# Two helices against an archaeal tRNA methyltransferase: a design walkthrough

The target is tRNA (cmo5U34)-methyltransferase from Archaea, possibly a single domain of it: MQRVRCRTVPFVPSPQDVVDRMLSLAELDEGEKVYDLGCGDGRILFTAARKYKATAVGVDIRTSLVHHVQSRARILRLDDRVAALNANMFSTPLQDADVITLYLTTDMLEKLKPKLLAELKPSARVVCHDFPIPGWRPIHWERFNGHTIYLYRRPDS

The starting binder is a 63-residue minibinder: VPPFTPDENPLRASARAVVREQAQDIRDLAALIAEGRAQPNAEGQLAFLIKDRKEFIREFLDQ

Computed backbone of the complex, before any changes:
Amino acid sequence: MQRVRCRTVPFVPSPQDVVDRMLSLAELDEGEKVYDLGCGDGRILFTAARKYKATAVGVDIRTSLVHHVQSRARILRLDDRVAALNANMFSTPLQDADVITLYLTTDMLEKLKPKLLAELKPSARVVCHDFPIPGWRPIHWERFNGHTIYLYRRPDS
Amino acid sequence: VPPFTPDENPLRASARAVVREQAQDIRDLAALIAEGRAQPNAEGQLAFLIKDRKEFIREFLDQ
């Protein structure tokens, strides 16, 4: 018996002040590359590009959001620094990432862990909004404006 | 894509699609709350989503 489907996991963006704090904690530097997995409207990407002069790659399966980010990047003349990919985050290579930003459920983080371990370079930082990576020890965590932010480096493996 | 008049925001079509998805996210979260299946902070998240969507509309659609 099939029930009416009204249960999707809704997208909830990170508030801008949390975005600002996440990138600050990662010590994002000019010329570094940020990946935002589940990028939504791209607020992390544009903050990274405009404030930090970084390059940023967003990944999202929702075509409308990716198109919006691409259009905004062109209008702001940031399309040389901001890219949005309509793709599955599990199949997106991460070897060139300096910073990964994540606002994903615990179940999604558990599934992503093997990919992070296999693909991240040793110098990469991972910053999580509200949900920690299961079994990883953060090098820093804090409460900030009603949210929790976790900072990681790749564990030795 | 057809050209706009000179005073149209070129982002409006993509923004309308985003606003529809935001509305669906709000409905989905509200349904989870009504069913007693939402996470403990869901009421705060719902208030945030409603506020965030209003701000998005103001930025990209009310110009």

The binding site combined helical and loop residues. The helices supplied Arg43, Ser64, Leu65, His67, His68, Ser71, Arg72, Arg74 and Ile75. The loops added Arg7, Pro10, Phe11, Val12, Pro13, Ser14, Pro15, Asp41, Arg62 and Tyr103. It was therefore a surface rich in arginine, with greasy and proline-lined patches between the charges. The binder met it with two helices, called helix 1 and helix 2 below.

Structures and outcomes alike were computed; no experiment stands behind any of them. Each design changed the parent sequence, meaning the best one found up to that point.

## 1. p.Glu21Gln/p.Ala31Glu/p.Phe56Leu

On helix 1, Glu21 lightly touched the target's Arg62 and Ser64, while Ala31 had no steady target contact. On helix 2, Phe56 packed against His68. The three substitutions together ranked far worse, so the parent sequence stayed unchanged. The model gave no reliable placement for the new side chains. One possible reason is that Gln21 gave up a negative charge near Arg62, but the design cannot separate that from the other two changes.

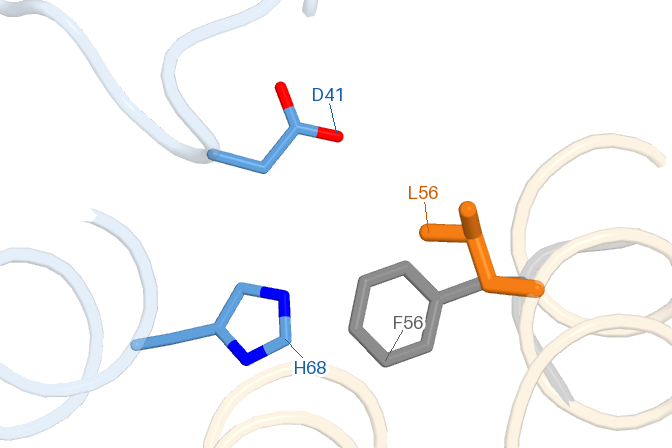
Close-up of p.Phe56Leu laid onto the earlier design's pose, with the old side chain in gray, the new one in orange and target residues Asp41 and His68 in blue. Each close-up shows one of several predicted models, with close polar atoms joined by dashes; the text follows the consensus of the predictions, so the two can differ.

## 2. p.Ala17Arg/p.Val18Thr/p.Ala31Gly

All three positions lay on helix 1. Ala17 made slight contact with Ser64, Val18 packed on Leu65 and His68, and Ala31 had no steady partner on the target. The modelled interface deteriorated greatly, and none of the substitutions was kept. No dependable new contacts could be read from the model. Threonine is more polar than valine, which may have suited the spot beside Leu65 less well, though the blame could lie with any of the three.

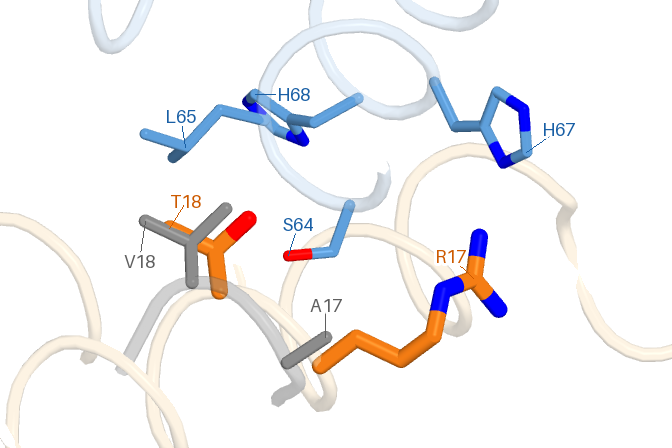
Close-up of p.Val18Thr and p.Ala17Arg with target residues Ser64, Leu65, His67 and His68.

## 3. p.Phe48Ile

Phe48 on helix 2 sat against the target's Val12, Pro13 and Pro15. Replacing it with isoleucine was predicted to destabilize the complex, and phenylalanine stayed in the parent sequence. The new side chain had no trustworthy position. Isoleucine is still hydrophobic but smaller and not aromatic, so it probably covered this proline-rich patch less fully.

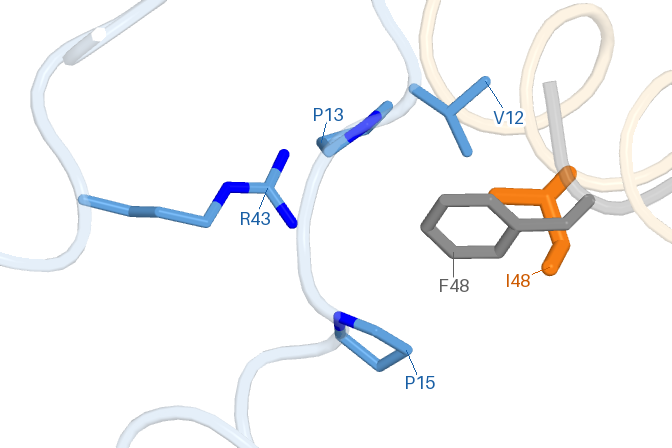
Close-up of p.Phe48Ile with target residues Val12, Pro13, Pro15 and Arg43.

## 4. p.Ser14Ala

Ser14 on helix 1 both packed on His68 and hydrogen-bonded to it. The alanine version ranked worse than the parent sequence, which kept its serine. The prediction was too uncertain to show what Ala14 touched. Alanine has no hydroxyl group, so loss of the hydrogen bond is the likely cause.

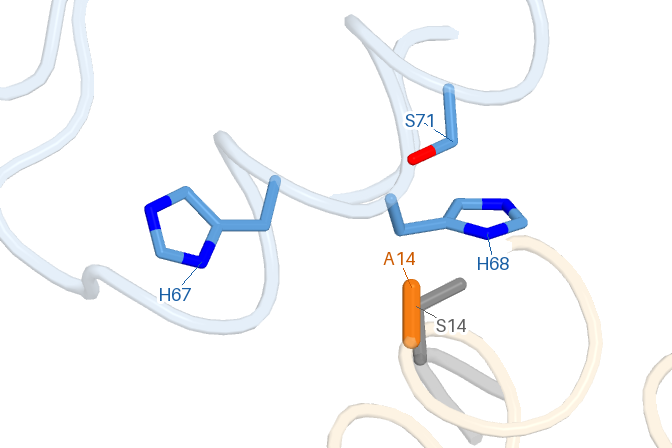
Close-up of p.Ser14Ala with target residues His67, His68 and Ser71.

## 5. p.Asp25Thr/p.Phe48Lys/p.Asp52Lys

Asp25 on helix 1 made light contact with Phe11 and Arg62. On helix 2, Phe48 packed on Val12, Pro13 and Pro15, and Asp52 formed a salt bridge with Arg43. This design ranked far worse, and all three original residues were retained. No new contact was modelled with confidence. Two acidic side chains near arginines were gone, and Lys52 placed a positive charge where Asp52 had paired with one. That probably hurt, although the share of each substitution is unknown.

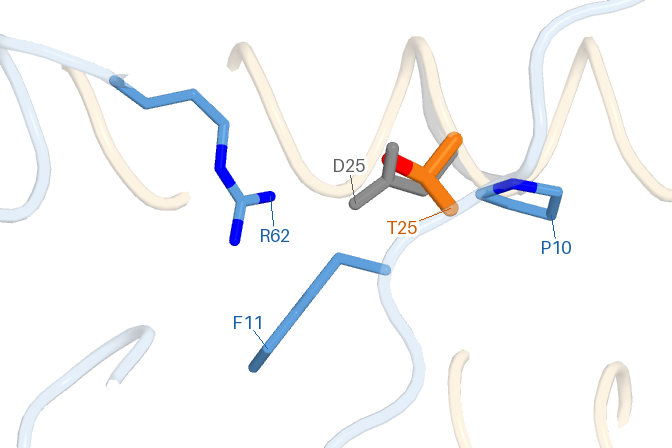
Close-up of p.Asp25Thr laid onto the earlier design's pose, with target residues Pro10, Phe11 and Arg62.

## 6. p.Gln45Leu

Gln45, on helix 2, packed on the target's Val12. Leucine in its place ranked worse, and the parent sequence carried on with glutamine. Where Leu45 would sit remained unclear. A greasier side chain beside a valine might be expected to help, so the contacts do not explain this result.

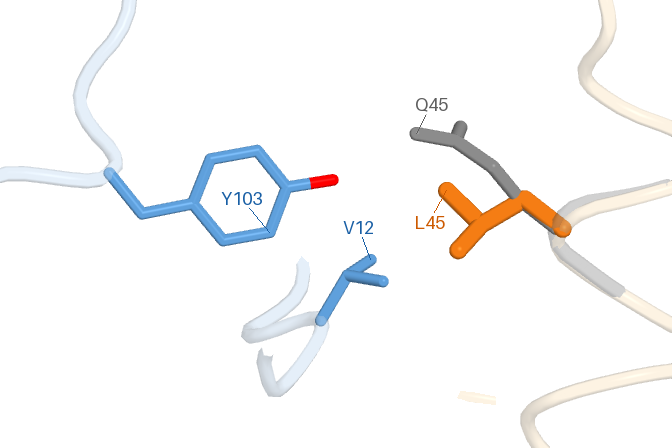
Close-up of p.Gln45Leu laid onto the earlier design's pose, with target residues Val12 and Tyr103.

## 7. p.Val18His/p.Ala31Phe

Val18 packed on Leu65 and His68, and Ala31 still had no steady target contact. With both substitutions in place, the complex was predicted to be strongly destabilized, so neither was adopted. The model could not fix the new side chains at the interface. Histidine is larger and more polar than valine, a plausible mismatch next to Leu65, but Phe31 may have contributed as well.

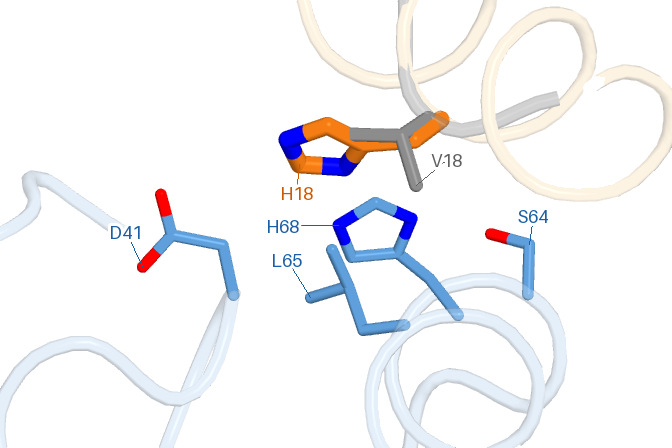
Close-up of p.Val18His with target residues Asp41, Ser64, Leu65 and His68.

## 8. p.Glu21Arg

This single substitution reversed the charge of Glu21, which brushed against Arg62 and Ser64. The design ranked far worse, leaving Glu21 in the parent sequence. No firm contacts emerged for the arginine. Repulsion between Arg21 and the target's Arg62 is the likely reason.

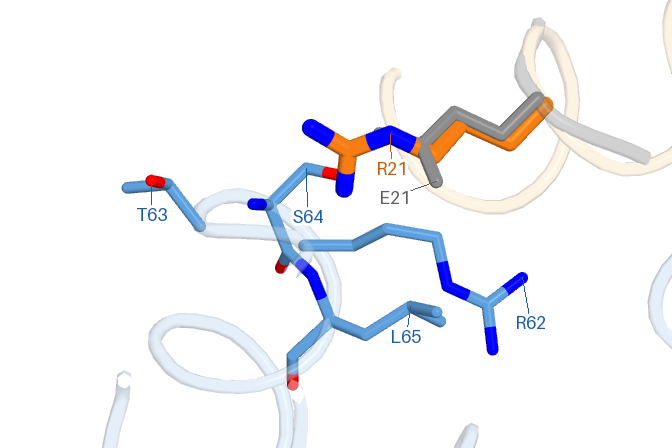
Close-up of p.Glu21Arg laid onto the earlier design's pose, with target residues Arg62, Thr63, Ser64 and Leu65.

## 9. p.Asp52Tyr

Asp52 held a salt bridge with the target's Arg43. Tyrosine in its place made the modelled interface deteriorate, and the aspartate was kept. The tyrosine's own contacts could not be assigned. It carries no negative charge, so the salt bridge could not have survived, which probably accounts for the lower ranking.

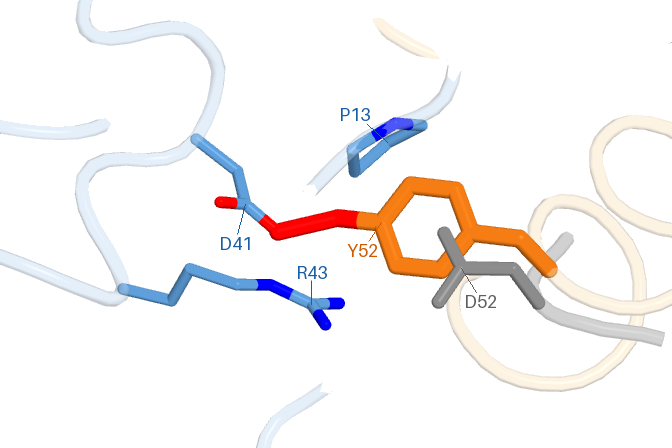
Close-up of p.Asp52Tyr with target residues Pro13, Asp41 and Arg43.

## 10. p.Glu21Lys

Position 21 changed again, from the glutamate near Arg62 and Ser64 to a lysine. It ranked far worse, and the parent sequence did not change. The modelled placement was again too doubtful to interpret. Like arginine, lysine would set a positive charge near Arg62, and that is the probable problem.

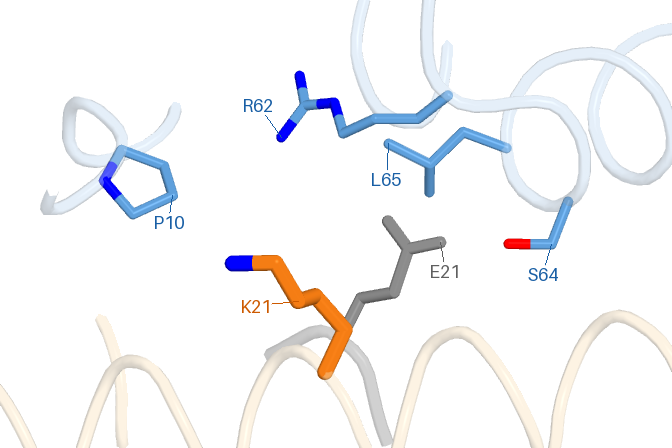
Close-up of p.Glu21Lys with target residues Pro10, Arg62, Ser64 and Leu65.

## 11. p.Glu21Asn

Here the same glutamate, with its slight contacts to Arg62 and Ser64, gave way to a shorter, neutral asparagine. The design was predicted to destabilize the complex, and Glu21 remained. Asn21 had no well-defined partners. Losing the negative charge, and perhaps some reach, fits the result.

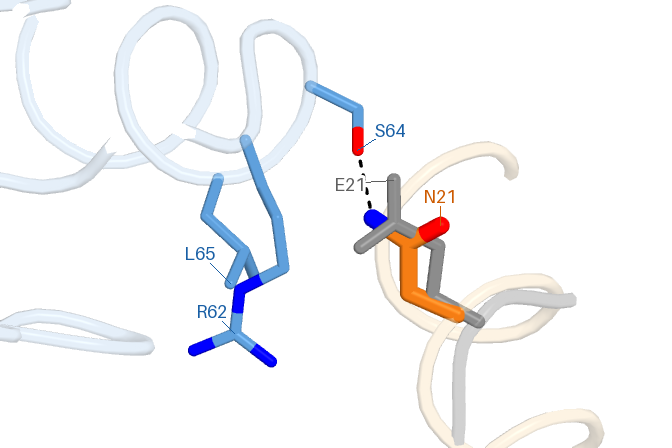
Close-up of p.Glu21Asn with target residues Arg62, Ser64 and Leu65.

## 12. p.Val18Arg/p.Ala31Val/p.Leu32Val

Val18 packed on Leu65 and His68, Leu32 lay against Arg7, and Ala31 had no steady target contact. All three are on helix 1. Together the changes ranked far worse, and none entered the parent sequence. The new interface could not be modelled with any certainty. A charged arginine seems a poor replacement for valine beside Leu65, though the other two substitutions cannot be excluded as causes.

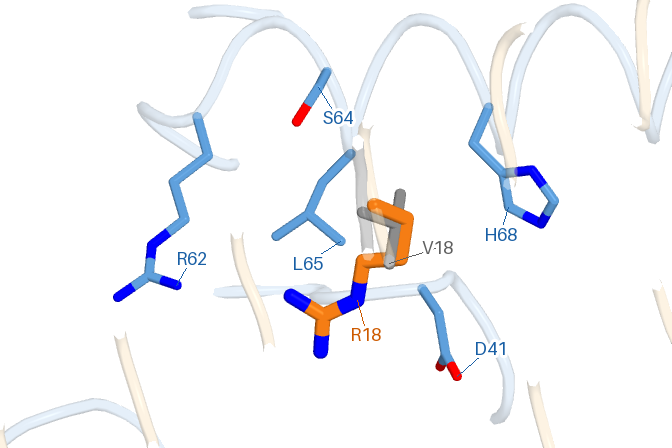
Close-up of p.Val18Arg with target residues Asp41, Arg62, Ser64, Leu65 and His68.

## 13. p.Ser14Ala/p.Asp28Asn

Ser14 again offered its packing and hydrogen bond to His68, while Asp28, further along helix 1, had no steady target contact. The pair ranked worse, and both original residues were retained. Neither new side chain could be placed securely. The missing serine hydroxyl is again a likely factor; the effect of Asn28 cannot be isolated.

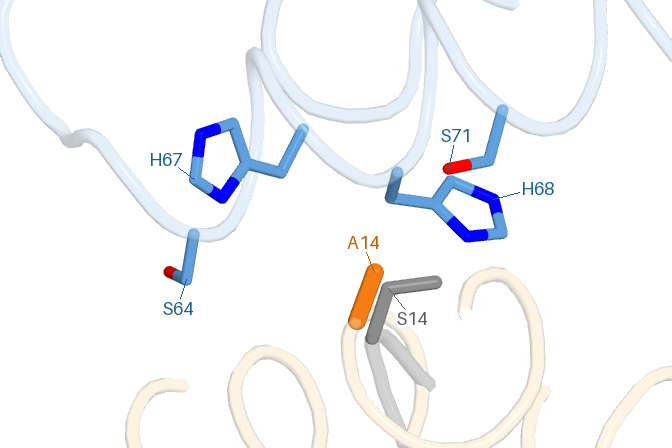
Close-up of p.Ser14Ala with target residues Ser64, His67, His68 and Ser71.

## 14. p.Asn9Leu/p.Glu55Gln

Asn9 on helix 1 and Glu55 on helix 2 both lacked steady target contacts. This design ranked better, so Leu9 and Gln55 became part of the parent sequence. Neither new residue touched the target steadily. The gains appeared elsewhere: Asp7 now packed on Ile75, Glu21 on Leu65 and Leu32 on Pro10. The contacts do not show how the substitutions produced this, or which one mattered.

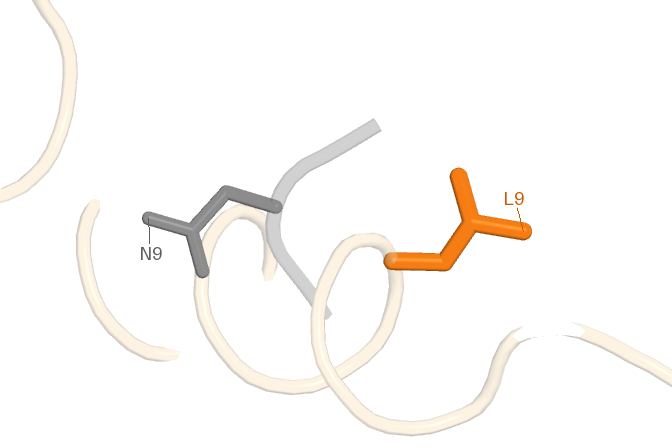
Close-up of p.Asn9Leu, with the old binder laid onto the new pose and no target residue close enough to be drawn.

## 15. p.Pro10Lys/p.Ser14Glu/p.Gln24Ala

Helix 1 took all three changes. Pro10 skimmed Ser71, Ser14 packed on and hydrogen-bonded to His68, and Gln24 lightly touched Arg5. The result ranked far worse, and the parent sequence kept all three residues. Lys10 now sat close to the like-charged Arg74. Glu14 packed on His67 and His68 and hydrogen-bonded to Ser71, but the bond to His68 was gone. Leu11 gained packing on His68, while Glu21 lost Leu65, and Ala24 had no steady contact. Repulsion at Lys10 may have contributed.

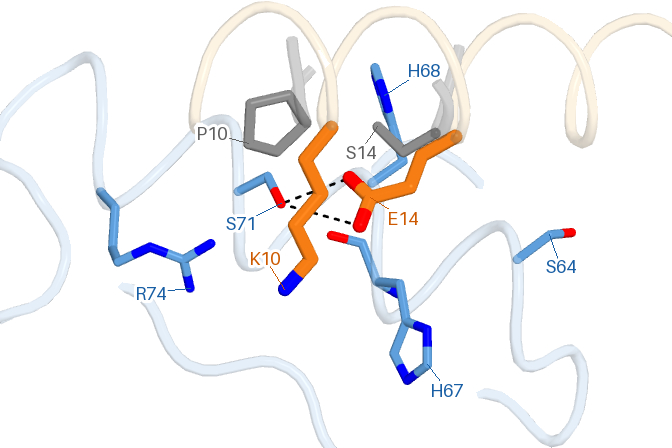
Close-up of p.Ser14Glu and p.Pro10Lys with target residues Ser64, His67, His68, Ser71 and Arg74.

## 16. p.Pro10Ala

Pro10 made only marginal contact with Ser71. Changing it to alanine was predicted to stabilize the complex, and Ala10 joined the parent sequence. The new residue had the same marginal contact with Ser71, so the contacts do not account for the improvement.

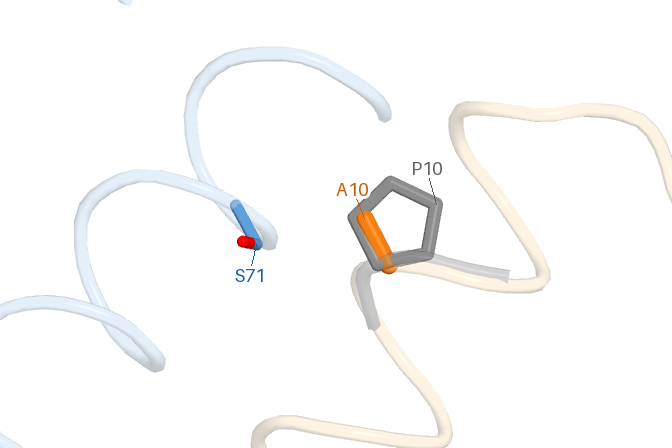
Close-up of p.Pro10Ala with target residue Ser71.

## 17. p.Ala10Ile

The newly installed Ala10, just reaching Ser71, was replaced by a bulkier isoleucine. The ranking was about the same, and alanine was kept. Ile10 brushed His67 as well as Ser71. The extra hydrophobic bulk apparently found too little surface to matter.

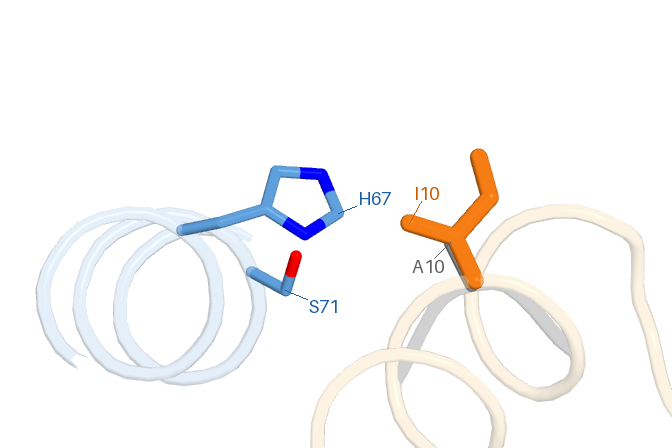
Close-up of p.Ala10Ile with target residues His67 and Ser71.

## 18. p.Ser14Thr/p.Ala34Arg/p.Ala38Gly

Ser14 packed on and hydrogen-bonded to His68. Ala34, late in helix 1, and Ala38, in the loop after it, had no steady target contact. The modelled interface improved, and all three substitutions were carried into the parent sequence. Thr14 kept the hydrogen bond to His68 and packed on both His67 and His68. The backbone of Leu11 also gained a hydrogen bond to Ser71. Arg34 and Gly38 still lacked steady target contacts. Threonine's extra methyl group with its hydroxyl retained may explain part of the gain, but the three were never tested apart.

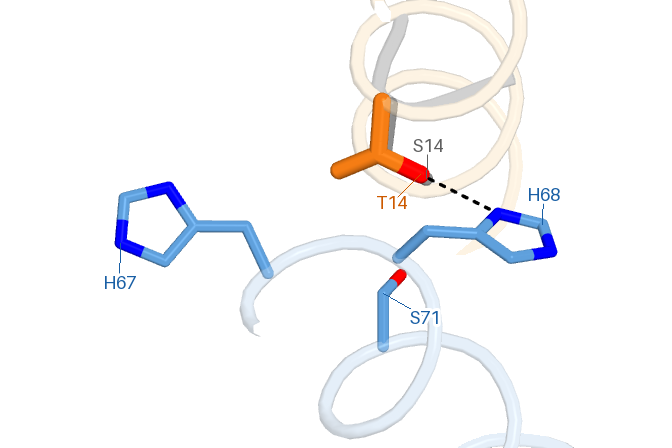
Close-up of p.Ser14Thr with target residues His67, His68 and Ser71.

## The final design

The last design was the best overall and ranked far better than the starting one. It carried Leu9, Ala10, Thr14, Arg34, Gly38 and Gln55: VPPFTPDELALRATARAVVREQAQDIRDLAALIREGRGQPNAEGQLAFLIKDRKQFIREFLDQ

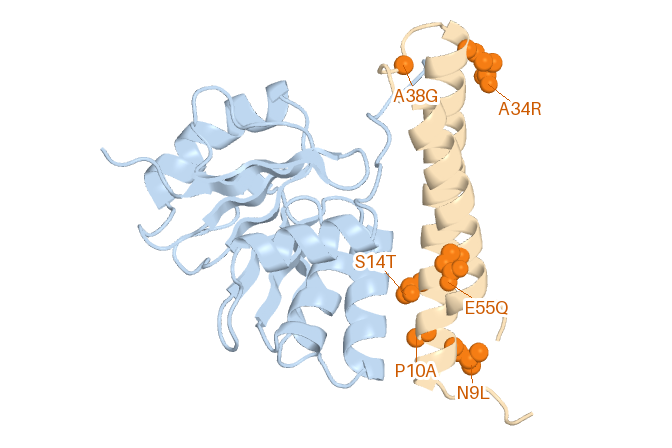
The whole final complex, with the target in pale blue, the binder in pale orange and the side chains that differ from the start as orange spheres.

## What this target wants from a binder

The predictions favor acidic side chains facing the target's arginines. In the final model, Asp7 paired with Arg74, Asp25 with Arg62, Asp52 with Arg43 and Glu59 with Arg72. Glu21 hydrogen-bonded to Ser64 and packed on Leu65. Every replacement tried at position 21 ranked lower, with lysine and arginine far lower on their own. Asp52 also lay near the target's Asp41, yet tyrosine there still ranked worse.

Between the charges, the predictions favor hydrophobic side chains. Phe48 covered Val12, Pro13 and Pro15, and isoleucine did not replace it well. Leu11, Val18, Leu29, Leu32, Leu49, Phe56 and Phe60 filled other patches. Polar or charged replacements for Val18 all ranked far lower, though always alongside other changes.

Position 14 appears to want a small side chain with a hydroxyl group. Alanine ranked worse alone, while threonine featured in an improved design with two other changes. At position 10, alanine was favored over proline and isoleucine added nothing.

What to avoid, on these predictions, is positive charge near Arg62, and probably near Arg43 and Arg74 too. Greasier is not always better, as Gln45 showed. Residues away from the interface can also matter, for reasons the contacts do not reveal.